# Side chains at a strand edge: a minibinder for an HSP90-like ATPase domain

The starting design was a 63-residue minibinder lying along an exposed strand of a histidine kinase/HSP90-like ATPase domain-containing protein. All structures and binding effects described here were computed, not measured.

Target sequence (possibly one domain of the protein): MFVTDFPSPSSPPGRPCRHEALLTLPAQEAHVSAARHFAADLLETWSVPAGQRDSAVLIVDELTANAARYGRERMTLLLVLDDGTLHIVVTDSGMAVERRRPALAPEEHGRGTGIVQYLAQSTEVRQTRGGREVRACLRCSS

Starting design: MRHARFPEFREFLASTRREKRVTLPDGARIVARRVIRDGITTVTVIFETLDGVSARLRIRVVN

Here is the predicted structure of the unmutated complex.
């Protein structure tokens, strides 16, 4: 077995390292699973603990599904791991996001927003030019 | 889309190369670059797929 020599993150000096990934996808449900898999793979590579990884993947899945459903051309997924905190930011490029919302079927209630607020330490939603941005933060070890 | 794309990125990180360009069998293109400035190493990997997915990964290592 080949063993890689690098220090344990729990005892030795921390690594002054910041990881960032920006993924741009067509705003289509067919790409939601791709975004989910991308996030899962990256967070494992970034050594995010399994519990926070599972939560982050659920957040990514919900936010990108919402962006695919209500966005227009493209959506973006930004993942940043810095100083033990994971930031998840999803944007879409809708023109009239809140004013053009269709009538919701019962199964659409609580989608994304509620579970995201349950899983994340903090969430923020804001309108941007031509779109919507949702930010979620999770504390992780790193 | 297939995102086991980072064996090439890990190899690049372990090297001293400043740039690497790769076209994968499915047509995806990857460009990796390294900049070392003032004790900070920044590695950026950009890839695009034929179906309109693009990604930019960035690692900054600070001394």
């Amino acid at each position: 077995m080949f063993v890689t020599d690098f220090p344990s993150p729990s005892s030795p000096p921390g690594r002054p390292c910041r990881h960032e990934a920006l993924l741009t996808l067509p705003a289509q449900e067919a790409h939601v699973s791709a975004a989910r898999h991308f996030a899962a793979d990256l967070l494992e590579t970034w050594s995010v603990p399994a519990g926070q990884r599972d939560s982050a993947v659920l957040i990514v899945d919900e936010l990108t599904a919402n962006a695919a459903r209500y966005g227009r051309e493209r959506m973006t997924l930004l993942l940043v791991l810095d100083d033990g905190t994971l930031h998840i930011v999803v944007t879409d490029s809708g023109m009239a996001v809140e004013r053009r919302r269709p009538a919701l079927a019962p199964e659409e209630h609580g989608r994304g927003t509620g579970i995201v607020q349950y899983l994340a330490q903090s969430t923020e939603v804001r309108q941007t030019r031509g779109g919507r941005e949702v930010r979620a933060c999770l504390r992780c070890s790193s | 889309m297939r995102h086991a794309r980072f064996p090439e990125f890990r190899e690049f990180l372990a090297s001293t190369r400043r740039e690497k360009r790769v076209t994968l069998p499915d047509g995806a293109r990857i460009v990796a670059r390294r900049v070392i400035r003032d004790g900070i190493t920044t590695v950026t990997v950009i890839f695009e797929t034929l179906d309109g997915v693009s990604a930019r990964l960035r690692i900054r290592v600070v001394n």

The binder's fourth strand extended a sheet of the target. Binder S54, R56, R58, R60 and V62 formed backbone hydrogen bonds with target T24, L22, E20, R18 and P16, respectively. Between those rungs, binder V53, A55, L57 and I59 rested against the target, with A55 and L57 reaching its helical residue F38. Each design below was built on, and compared with, the best one so far, called the template.

## 1. V62P

Binder V62, at the end of the fourth strand, touched target P16 and paired with its backbone. Proline was predicted to be harmless, but brought no gain and was not kept. It preserved the packing and lost the hydrogen bond, suggesting that this outermost rung was dispensable.

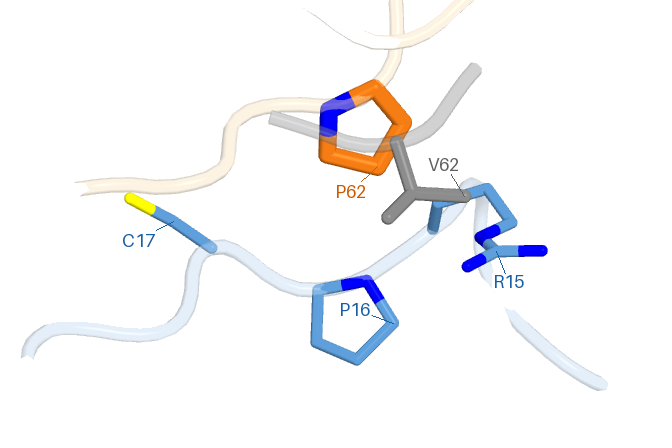
V62P beside target R15, P16 and C17, with the old side chain gray, the new one orange and target residues blue. In every panel, a dashed line is a polar contact in that particular model; the description keeps to bonds found in a majority of the models.

## 2. R10A

In the binder's first helix, R10 only grazed target T45. Alanine was predicted to weaken binding. The variant could not be placed reliably on the target, so any role for the lost side chain remained uncertain.

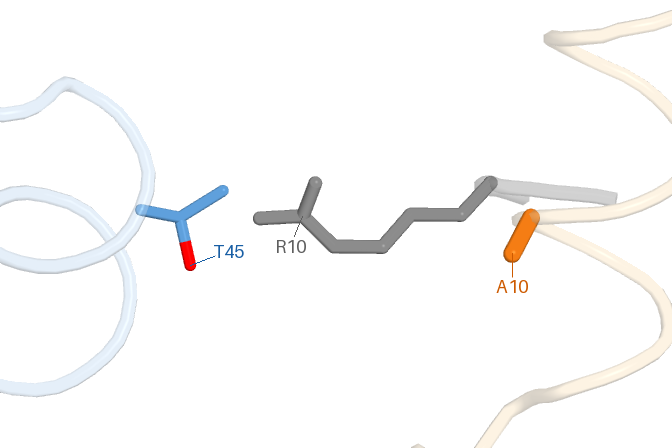
R10A overlaid on the template's pose, with target T45.

## 3. F47M

Binder F47, in the third strand, had no consistent contact with the target. With methionine there, predicted binding was reduced, and no clear binding position emerged. The interface offered no explanation, though the ring may have supported the binder's own fold.

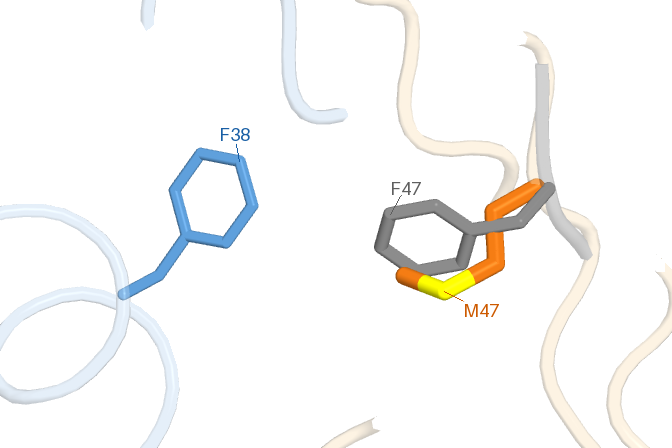
F47M overlaid on the template's pose, with target F38.

## 4. R58H

Histidine replaced binder R58, whose fourth-strand backbone paired with target E20. The mutation was predicted to destabilize the complex and left its geometry uncertain. Histidine is shorter and mostly uncharged, so it may have been a poorer neighbor for the acidic glutamate.

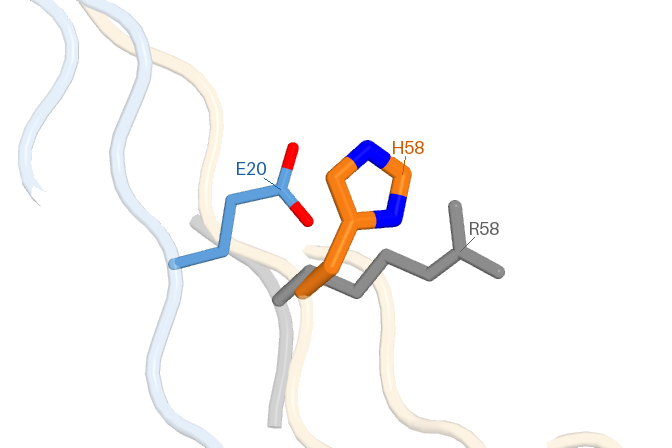
R58H overlaid on the template's pose, with target E20.

## 5. G52Q

At the start of the fourth strand, the backbone of binder G52 hydrogen-bonded to target R74. Glutamine was predicted to be very harmful, and the binder's placement became unreliable. Glycine allows backbone angles that other residues resist, which may have mattered here.

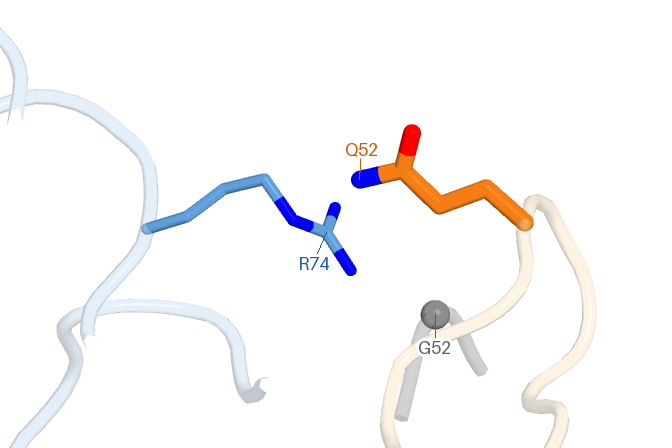
G52Q near target R74.

## 6. S54L

Binder S54 paired with target T24 through the fourth strand's backbone. Predicted binding was sharply reduced with leucine, and no dependable arrangement was found. A larger, wholly nonpolar side chain perhaps suited this spot opposite a threonine less than a small one with a hydroxyl.

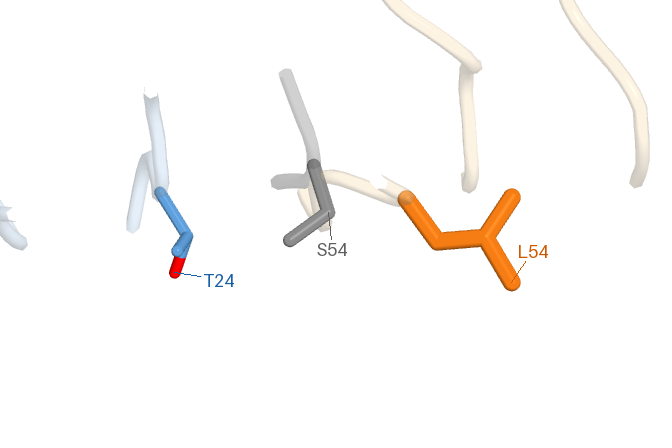
S54L near target T24.

## 7. G52W

Tryptophan replaced binder G52, the backbone partner of target R74. It was predicted to weaken binding greatly, and its contacts could not be assigned. Similar results from two such different side chains, glutamine and tryptophan, suggested a need for glycine's small size or flexibility.

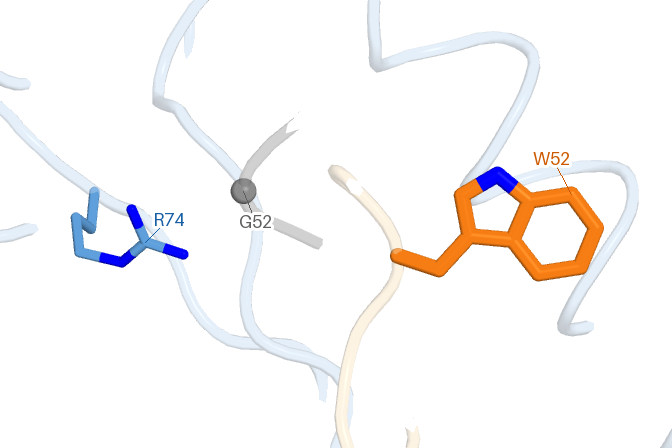
G52W overlaid on the template's pose, with target R74.

## 8. H3R

In the binder's opening loop, H3 brushed target A34, F38 and D41. Arginine was predicted to be harmful. No trustworthy pose resulted, so the cause was unclear, but having an aspartate nearby was apparently not enough to favor a positive charge.

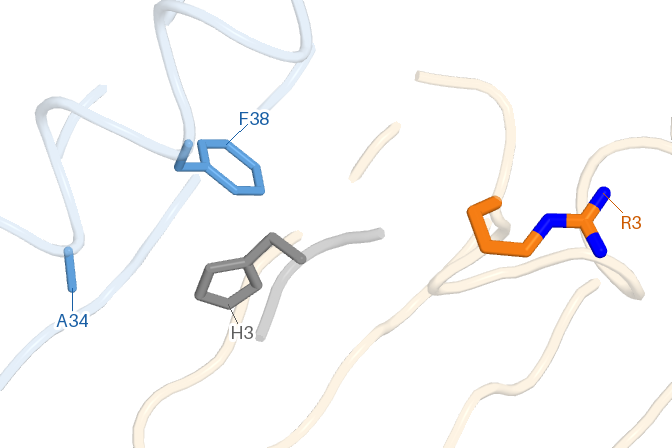
H3R overlaid on the template's pose, with target A34 and F38.

## 9. R17E

Binder R17 lay in a loop with no regular target partner. Reversing its charge with glutamate was predicted to destabilize the complex. The variant had no well-defined placement, and direct contacts did not explain the loss.

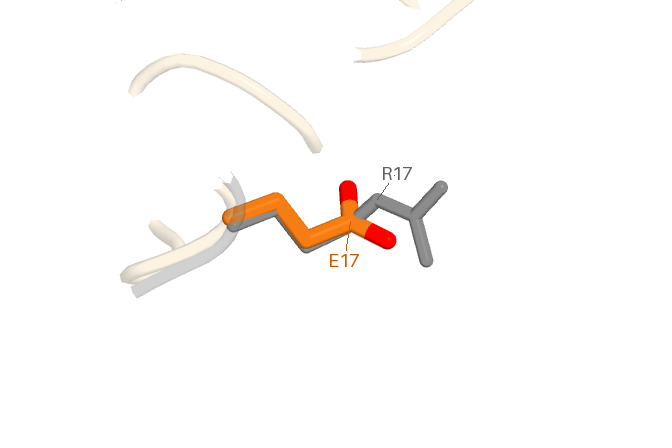
R17E overlaid on the template's pose, with no target residue near enough to draw.

## 10. R10M

Methionine took the place of binder R10, which lightly touched target T45. Predicted binding was greatly reduced, with no reliable pose. Taken with the alanine result, this hinted that a long side chain alone was insufficient and that a polar tip might matter. The starting design remained the template.

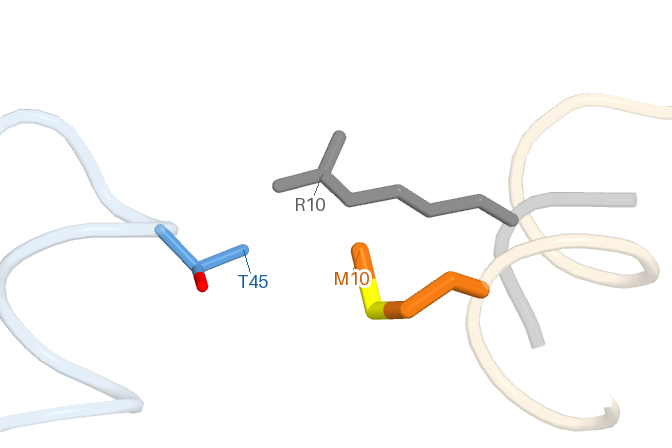
R10M overlaid on the template's pose, with target T45.

## 11. R2F+I59R

This design combined phenylalanine at binder R2, a loop residue without lasting target contact, and arginine at binder I59, which leaned on target H19 from the fourth strand. The pair was predicted to strengthen binding greatly and became the template.

The binder shifted its pose. Its F2 settled against target L23 and F38, while R59 lay along target C17 and H19. The ring plausibly covered a hydrophobic patch, and arginine's long chain offered more reach along the strand. Neither mutation was tested alone, so the credit could not be divided.

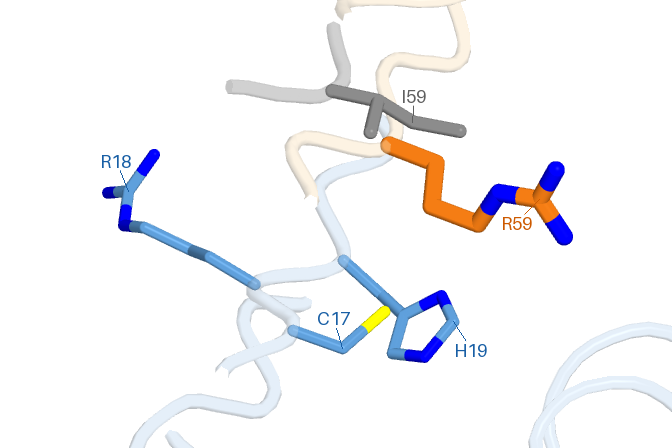
I59R with target C17, R18 and H19.

## 12. R10Y

On the new template, binder R10 still skimmed target T45. With tyrosine, predicted binding was essentially unchanged, and the mutation was not carried forward. Y10 pressed against target T45 and hydrogen-bonded to target W46, while binder R58 gained a salt bridge to target E20. Tyrosine's reach and polar tip may have substituted for arginine's, although the changed template limited comparison with alanine and methionine.

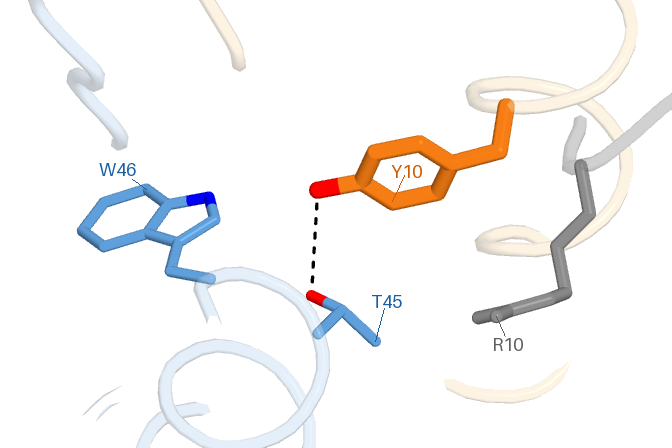
R10Y with target T45 and W46.

## 13. R56M+R58Y

Two fourth-strand arginines changed together. Binder R56 had formed a salt bridge with target E20 and paired with the backbone of target L22, while binder R58 paired with that of E20. Methionine and tyrosine were predicted to destabilize the complex severely, and no clear pose remained. Losing both positive charges beside the glutamate was a likely cause, though their separate effects were unknown.

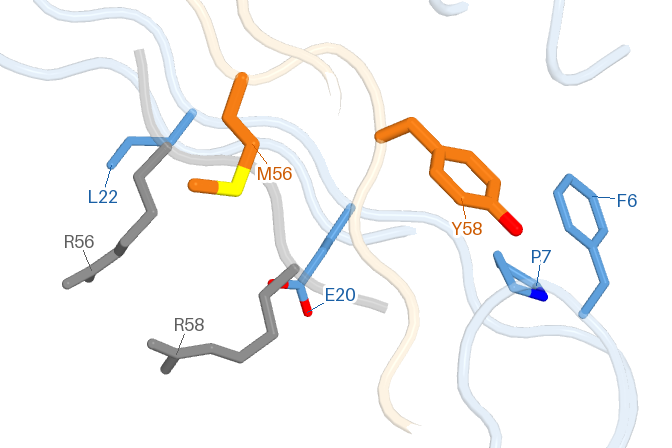
R56M+R58Y with target F6, P7, E20 and L22.

## 14. R5N

Binder R5, in the first helix, made no persistent target contact. Asparagine was predicted to be harmless, and the template stayed as it was. N5 touched the target's M1, the binder's own M1 met target A34, and binder R58 formed a salt bridge with target E20. Extra contacts did not amount to a better prediction.

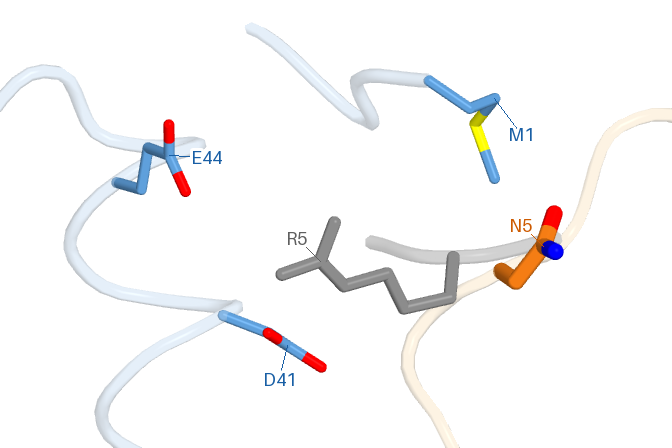
R5N with target M1, D41 and E44.

## 15. F9Y

Tyrosine added a hydroxyl to binder F9, a first-helix residue that did not consistently reach the target. Predicted binding was improved, and this design became the template. Y9 rested against target T45. A ring with a polar tip probably suited threonine, which offers both a methyl group and a hydroxyl.

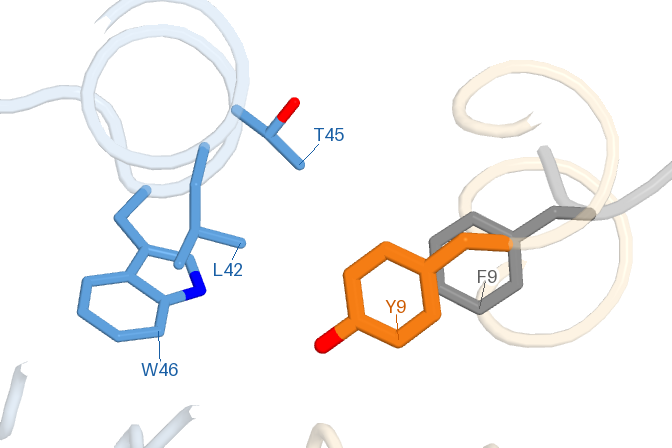
F9Y with target L42, T45 and W46.

## 16. T16R+S54T

Binder T16 sat in a loop without a stable target contact, and binder S54 paired with target T24. Changing them to arginine and threonine left predicted binding about the same, so neither was kept. Binder R16 found no regular partner, and T54 retained the backbone pairing. Unlike leucine, threonine preserves serine's hydroxyl and stays fairly small, which may explain the tolerance.

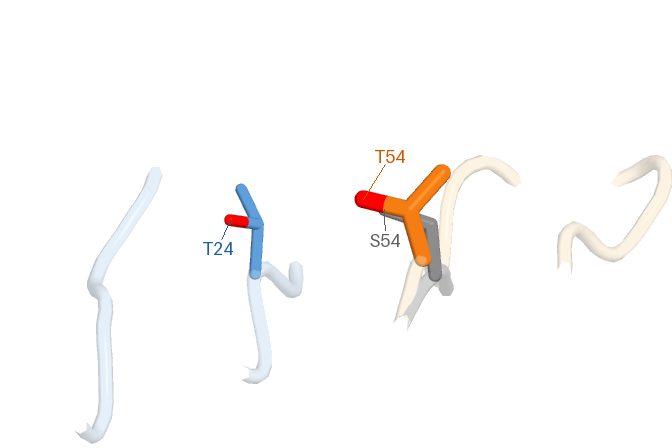
S54T with target T24.

## 17. Y9E

Glutamate replaced binder Y9, whose ring lay against target T45. The mutation was predicted to weaken binding markedly. E9 did not maintain a target contact, and binder V61 also lost its contact with target R15. A shorter, charged side chain was probably a poor substitute for the broad aromatic surface.

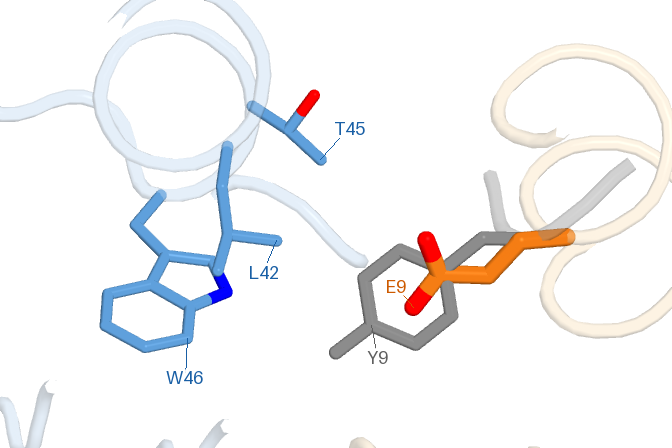
Y9E with target L42, T45 and W46.

## 18. Y9S+A55R

Serine replaced binder Y9, beside target T45, and arginine replaced fourth-strand A55, which nestled against target L23 and F38. Together they were predicted to be very harmful, and the binder could not be positioned with confidence. Removing the ring, forcing a large charged residue into a hydrophobic spot, or both could have been responsible.

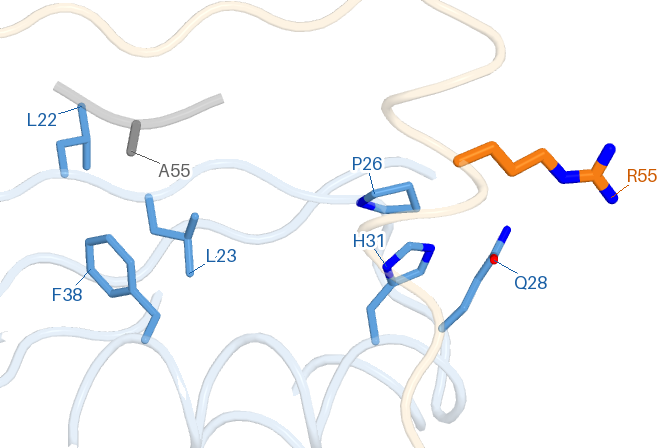
A55R overlaid on the template's pose, with target L22, L23, P26, Q28, H31 and F38.

## 19. R5L

Leucine replaced binder R5, which still lacked a consistent target partner. It was predicted to stabilize the complex substantially and was kept. L5 made only glancing contact with target F38, and binder L57 lost its contact with target L42, so the contacts hardly explained the gain. Since asparagine had also removed the charge without benefit, leucine's hydrophobicity or preference for helices may have mattered.

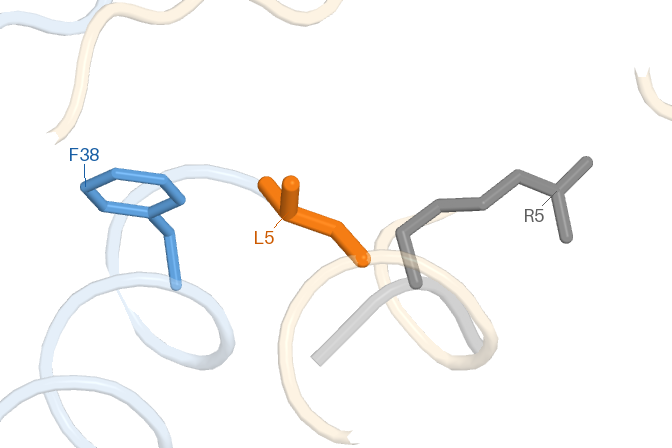
R5L with target F38.

## What this target wants from a binder

The best design carried R2F+R5L+F9Y+I59R, and its predicted binding was greatly improved over the start, with a confidently modelled interface.

Final design: MFHALFPEYREFLASTRREKRVTLPDGARIVARRVIRDGITTVTVIFETLDGVSARLRRRVVN

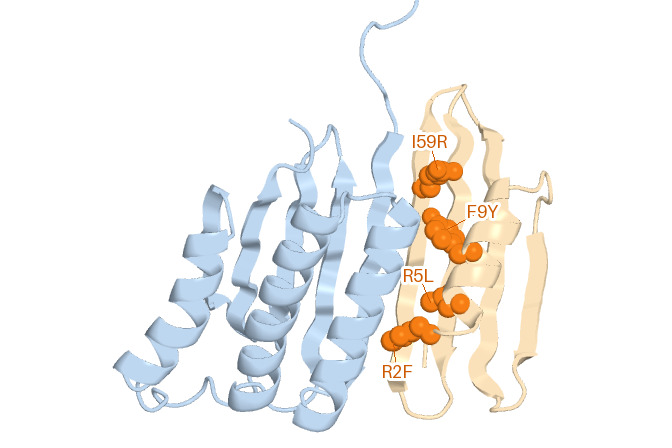
The final complex, with the target pale blue, the binder pale orange and side chains that differ from the start as orange spheres.

The predictions favored a binder strand, from position 54 to 62, paired backbone to backbone with the target between T24 and P16. They preferred glycine at binder position 52, beside target R74, and a small hydroxyl-bearing residue at 54. Arginines suited binder positions 56 and 58, both of which formed salt bridges with target E20 in the final model.

They also favored hydrophobic cover around target F38, supplied by binder F2, F6, A55 and L57, with leucine nearby at position 5. Binder F2 earned its support jointly with R59, which lay against target C17 and H19. Near target T45, tyrosine did best at binder position 9, while arginine or tyrosine served at 10, where the final arginine hydrogen-bonded to that threonine.

In the binder, the predictions argued against bulk at 52, leucine at 54, glutamate at 9, alanine or methionine at 10, the Y9S+A55R pair, and loss of the arginines facing target E20. They also disfavored H3R, R17E and F47M, so residues with little or no target contact should not be assumed free to change.